# A helical minibinder against an IS200/IS605 family transposase

The starting design was a 92-residue minibinder facing an IS200/IS605 family transposase from Ignavibacteriota, possibly a single domain of that protein. All structures, and all verdicts on whether a mutation helped, hurt or left binding alone, were computed rather than measured.

Target sequence: MPHSITYIKIHLIFSTKDRKPIISDSYEYKLYNHIKAKFAGDFDSTVEAIGGDKDHIHILFNHSSNYSLRDIVKGIKGESSHWVNENNFINEKFTWQQGYSAFSISKDRAGIVKKYIENQKKHHEKVLFIDEIKRFLKLYGFDEETIEMV

Starting design: MKKYTFKQLFKLIKVFEKLLNKMQKDAEKVVKKRGLSPSDPSVQEVSNGFKKLFDYLDSISKATTEKEMNNKFYDFLDLLSFLIFLFKDFIQ

The binder's first helix lay along the target's Phe136, Leu137, Tyr140, Phe142 and Met149. Its second helix met target Ser106 and Arg109. Its third ran from the target's Asp18–Arg19 loop, over a sheet bearing His11 and Phe103, to helices bearing Tyr116 and Phe129. Each candidate was built on the current lead, initially this design, and compared with it. Mutations always refer to the binder.

## Around target Arg19 and Tyr140

Candidate 1, Tyr74Asn with Asp78Ile, conferred no predicted change in binding and was set aside. Asp78 had only grazed the target, whereas isoleucine settled against target Arg19, His56 and Phe129. Asn74 replaced the tyrosine's packing on Arg19 with a backbone hydrogen bond, and packing against target Asp18 was lost. Gains and losses may have cancelled.

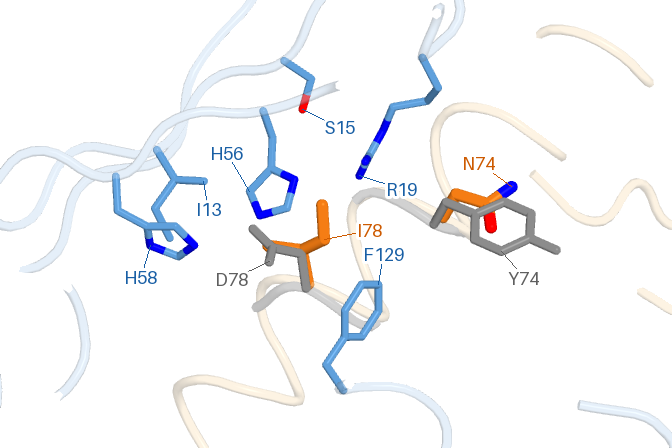
Asp78Ile and Tyr74Asn near target Arg19, His56 and Phe129, with old side chains gray, new ones orange and target residues blue. Only one of the repeated predictions is pictured each time, with dashes for its possible hydrogen bonds; the description keeps to bonds found in a majority of the models.

For candidate 2, Met1Thr with Asp26Glu, binding was expected to be on par with the current lead's, which stayed. Glutamate reproduced the aspartate's hydrogen bond and packing with target Tyr140. The shorter Thr1 all but left target Lys126, suggesting that this terminal contact mattered little.

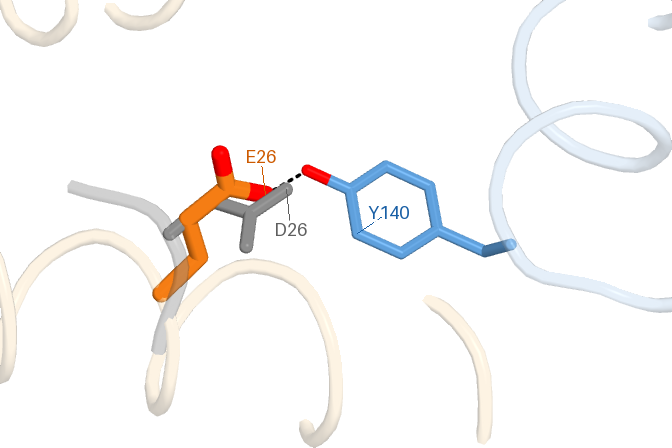
Asp26Glu beside target Tyr140.

## The target's sheet and its edge

In candidate 3, Asp75Leu and Leu79Glu seemed to leave predicted affinity lower. Leucine could not keep Asp75's hydrogen bond to target Ser15 or its salt bridge to Arg19. Glu79 hydrogen-bonded to target Ser101 but gave up the nonpolar contact with Phe103. Each side chain plausibly had the wrong polarity for its surroundings, and both were dropped.

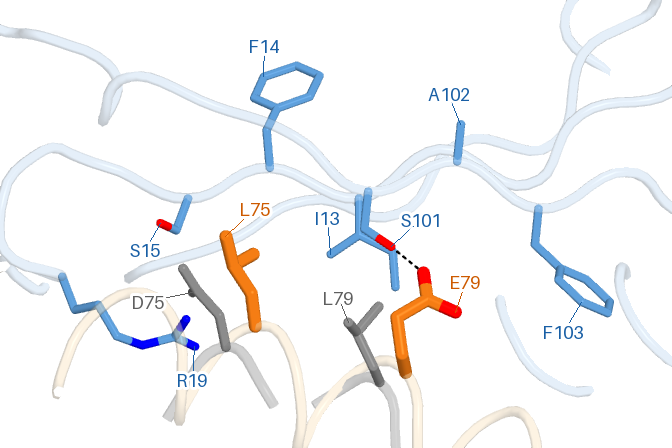
Leu79Glu and Asp75Leu near target Ser15, Arg19, Ser101 and Phe103.

When Glu45Asp and Leu79Ala were made in candidate 4, modelled affinity climbed. Asp45 kept the hydrogen bonds to target Ser106 and the salt bridge to Arg109, and now also touched Ile105. Ala79 still reached target Phe103, as did binder Leu53, while binder Ser42 gained a backbone hydrogen bond to Arg109. Shorter side chains may have allowed a closer fit. This became the current lead.

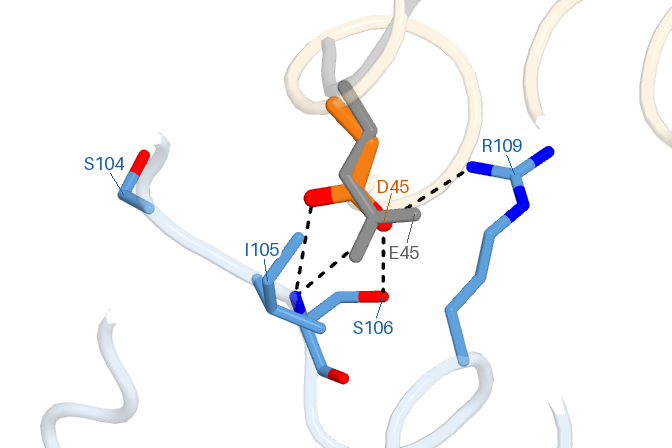
Glu45Asp among target Ser104, Ile105, Ser106 and Arg109.

## The third helix and the target's helices

With Leu77Ile and Asp78Ser, candidate 5 was predicted to bind far more weakly and was discarded. Leu77 had bridged target Phe129 and Ile133, but isoleucine, branched nearer the backbone, reached only Ile133. Asp78's salt bridge to target Arg19, present in the current lead, became a hydrogen bond from serine. The Ser42 bond also disappeared, hinting at a wider shift.

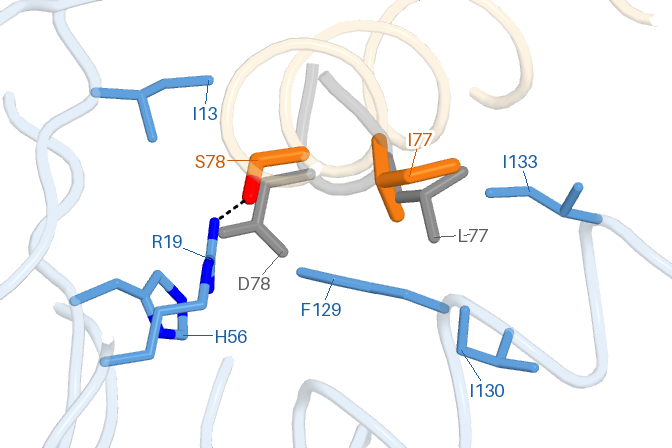
Asp78Ser and Leu77Ile near target Arg19, Phe129 and Ile133.

Candidate 6, Phe85Tyr with Leu86Phe, was probably a much worse binder and was not kept. Tyr85 retained the phenylalanine's contacts with target Ile112 and Tyr116, and Phe86 pressed against Arg109 and Val113, which leucine had only brushed. However, binder Ser42 lost its bond to Arg109, and Asp45 lost Ile105 and the Ser106 backbone. The added bulk may have displaced the second helix.

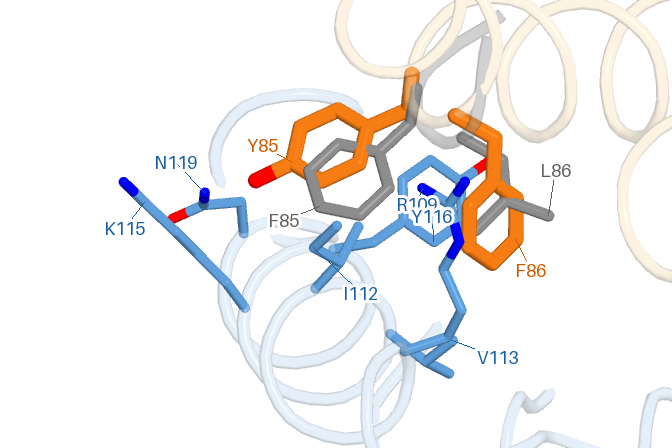
Phe85Tyr and Leu86Phe near target Arg109, Ile112, Val113 and Tyr116.

## The target's C-terminal region and Phe103

Against the current lead, candidate 7's Lys2Arg and Phe87Gln conferred diminished predicted binding, and neither was retained. Arg2 hydrogen-bonded to the backbone of target Glu148 as well as Met149. Gln87 bonded to target Tyr140 but surrendered the ring's packing against Phe136 and Tyr140. The new polar contacts apparently did not repay that aromatic surface.

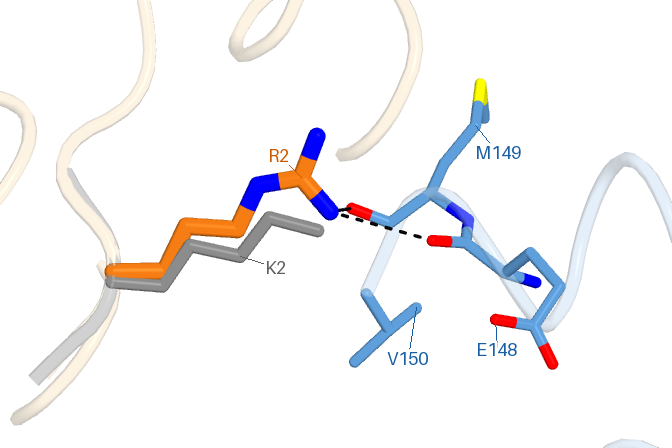
Lys2Arg beside target Glu148, Met149 and Val150.

For candidate 8, Lys22Glu with Lys52Met, binding was expected to be stronger, making it the current lead. Lys52 had scarcely reached the sheet, while methionine lay against target Ser101 and Phe103. An uncharged, flexible chain plausibly suited that aromatic face. Glu22 kept target Tyr140 but lost Phe142, and binder Lys2 and Tyr4 gained bonds to the target's C-terminal backbone. The two mutations' contributions could not be separated.

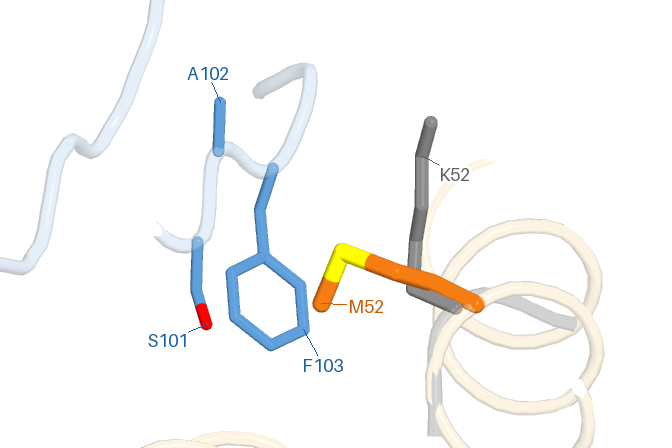
Lys52Met over target Ser101, Ala102 and Phe103.

## The rim and the aromatic centre

Candidate 9 combined Met1Arg, Asp26Leu and Asn71His, which appeared to lower predicted affinity and were abandoned. Met1 had rested on target Arg19; arginine brought a like charge there, despite gaining a salt bridge to Asp55. Leu26 could not hydrogen-bond to target Tyr140. His71 exchanged the asparagine's hydrogen bonds to target Asp18 and Gln97 for a bond to Ser15. Any of the three could have contributed.

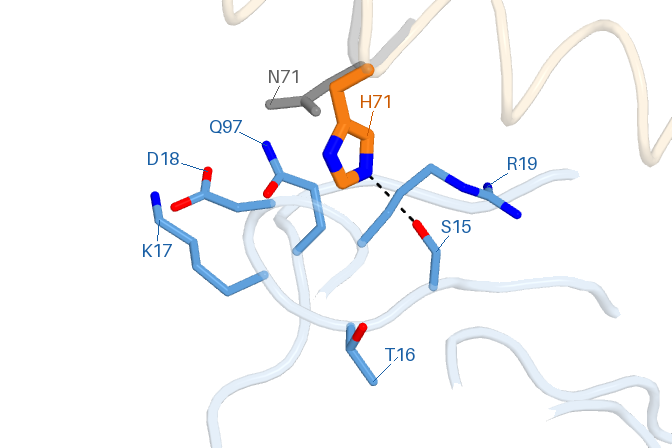
Asn71His among target Ser15, Asp18, Arg19 and Gln97.

Where Tyr56Asp and Phe82Leu were made, in candidate 10, modelled affinity fell sharply, so the lead stood. Position 56 hardly met the target either way. Phe82 had filled a pocket of target His11, Phe103, Ile105, Val113 and Tyr116, and leucine no longer reached Ile105 or Val113. An underfilled pocket was the likelier cause, though losing Tyr56 might have disturbed the binder's own fold.

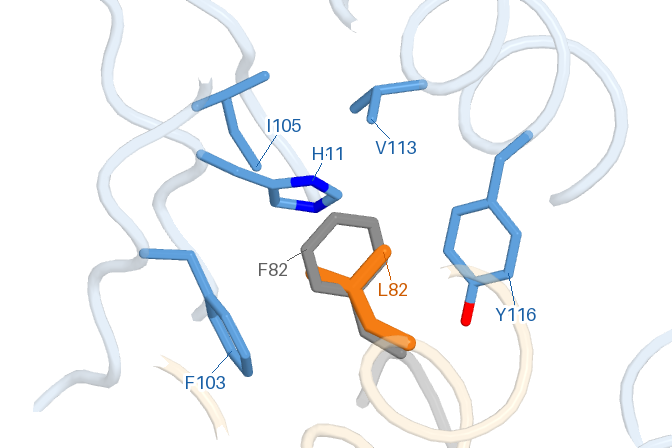
Phe82Leu among target His11, Phe103, Ile105, Val113 and Tyr116.

## The middle of the third helix

With Asp26Glu, Ser81Tyr and Lys88Trp in candidate 11, computed affinity decreased, and the set was dropped. Glu26 kept its hydrogen bond to target Tyr140. Tyr81 spread across target Tyr116, Phe129, Glu132 and Ile133, trading the serine's bond to Tyr116 for a bond to Glu132. Trp88 reached target Leu139 but forfeited the lysine's salt bridge to Glu132. Binder Leu80 left Ile133, so the large rings may have propped the surfaces apart.

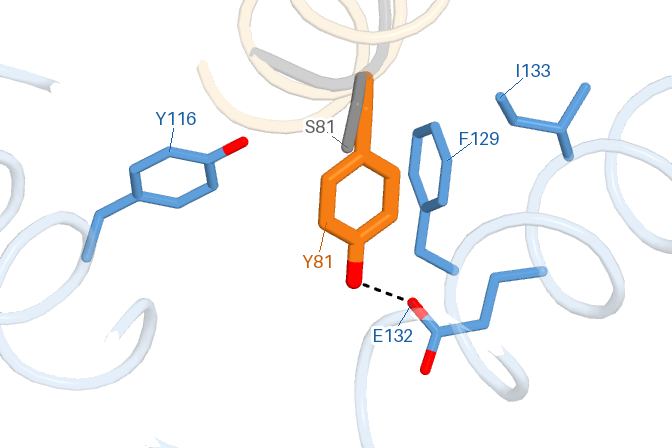
Ser81Tyr among target Tyr116, Phe129, Glu132 and Ile133.

Candidate 12, carrying Asp75Asn, Asp78Ile and Ser81Gly, was probably a better binder and became the current lead. Both aspartates' salt bridges to target Arg19 went, although Asn75 still hydrogen-bonded to Ser15. Ile78 nestled against target Ile13, His56 and Phe129, and binder Tyr74 gained a hydrogen bond to Asp55. Gly81 lost the bond to Tyr116 but may have made room. Asp78Ile had brought no net gain in candidate 1, so any benefit seemingly depended on its neighbours.

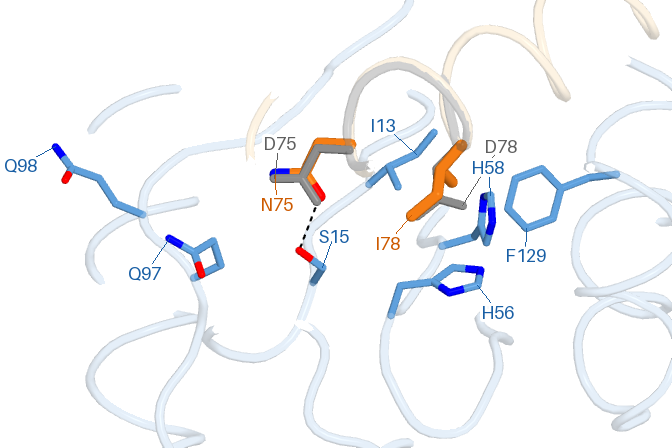
Asp78Ile and Asp75Asn near target Ile13, Ser15, His56 and Phe129.

Candidate 13's Gln8Leu and Ile78Phe conferred weaker predicted binding and were not adopted. Leu8 touched target Met149 as glutamine had, but binder Tyr4 and Lys11 lost contacts there. Phe78 kept target His56 and Phe129 while leaving Ile13 for Ser15 and Arg19. The ring perhaps fitted this recess less well than isoleucine.

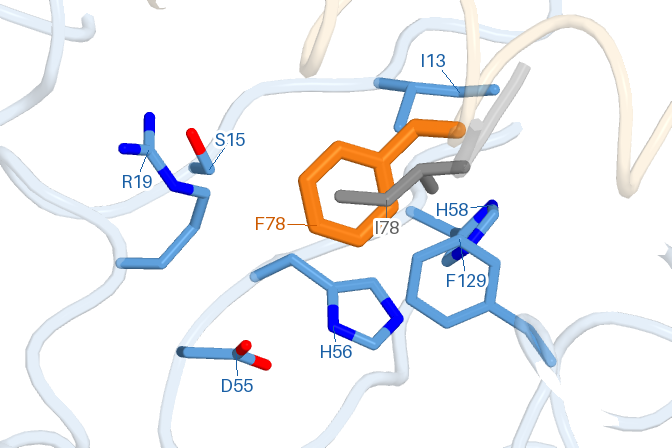
Ile78Phe among target Ile13, Ser15, Arg19, His56 and Phe129.

## Around target Asp55 and Arg109

For candidate 14, with Asp45Glu, Tyr74Arg and Leu86Met, binding was expected to be far weaker, and the lead was kept. Glu45 matched the aspartate's contacts. Met86 gained a backbone hydrogen bond to target Arg109, while binder Ser42 lost its own. Arg74 gave up the tyrosine's contacts with target Asp55 and Phe129 and left a positive charge beside Arg19, a plausible source of the decline.

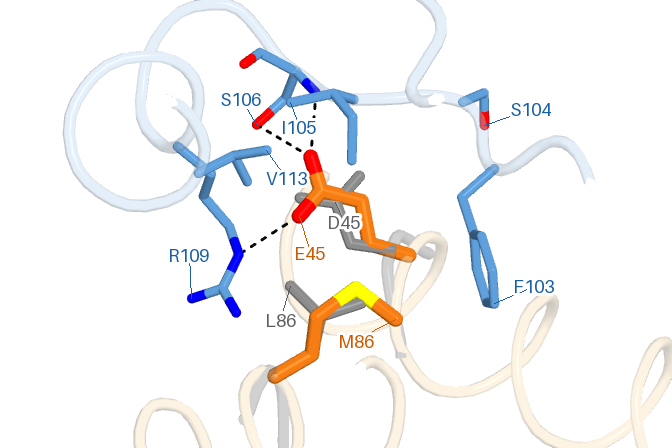
Asp45Glu and Leu86Met near target Ile105, Ser106, Arg109 and Val113.

In candidate 15, Phe16Leu, Ile78Arg and Phe87Ile seemed to leave predicted affinity lower and were rejected. Phe16 had covered target Ile133, Leu137 and Val150, whereas leucine only skimmed Ile133. Ile87 likewise withdrew from target Phe136. Arg78 kept the isoleucine's partners and added a salt bridge to target Asp55, but binder Tyr74 lost its hold there. The missing rings probably outweighed the new charge pair.

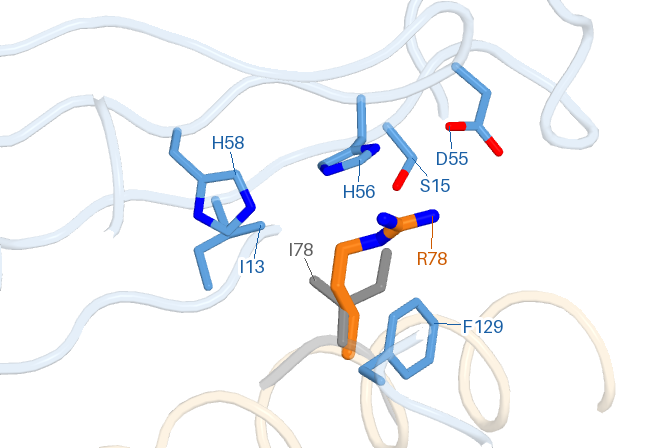
Ile78Arg near target Ile13, Asp55, His56 and Phe129.

## The whole interface

The best design was candidate 12, carrying Lys22Glu, Glu45Asp, Lys52Met, Asp75Asn, Asp78Ile, Leu79Ala and Ser81Gly. It was predicted to bind far better than the start, with a confidently modelled interface.

Final design: MKKYTFKQLFKLIKVFEKLLNEMQKDAEKVVKKRGLSPSDPSVQDVSNGFKMLFDYLDSISKATTEKEMNNKFYNFLIALGFLIFLFKDFIQ

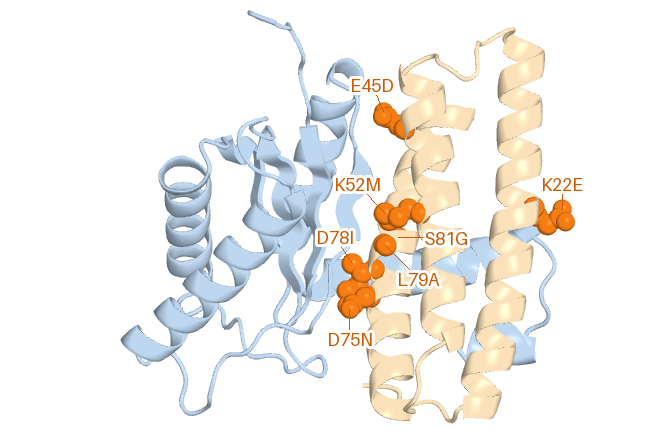
The final complex, with the target pale blue, the binder pale orange and side chains that differ from the start as orange spheres.

No mutation was tested alone, so these preferences remain inferences. The predictions favored a nonpolar core: binder Phe82 in the pocket between target Phe103 and Tyr116, Phe16 against Ile133 and Leu137, Phe87 against Phe136, and Leu77 against Phe129 and Ile133. They also favored Ile78 reaching target Ile13, Met52 and Ala79 over Phe103, and little or no side chain at binder position 81.

Around that core, they favored matched polar partners: binder Asp45 for target Ser106 and Arg109, Tyr74 for Asp55, Asn75 for Ser15, Lys88 for Glu132, and an acid at position 26 for Tyr140. Binder Ser42's backbone bond to Arg109 vanished in every steep decline, making it a useful marker of fit, though not a proven cause.

The predictions disfavored shrinking the core phenylalanines, adding large rings at binder positions 78, 81 or 86, replacing hydrogen-bonding side chains with leucine, and placing arginine beside target Arg19. Extra contacts often failed to help when established ones were lost alongside them.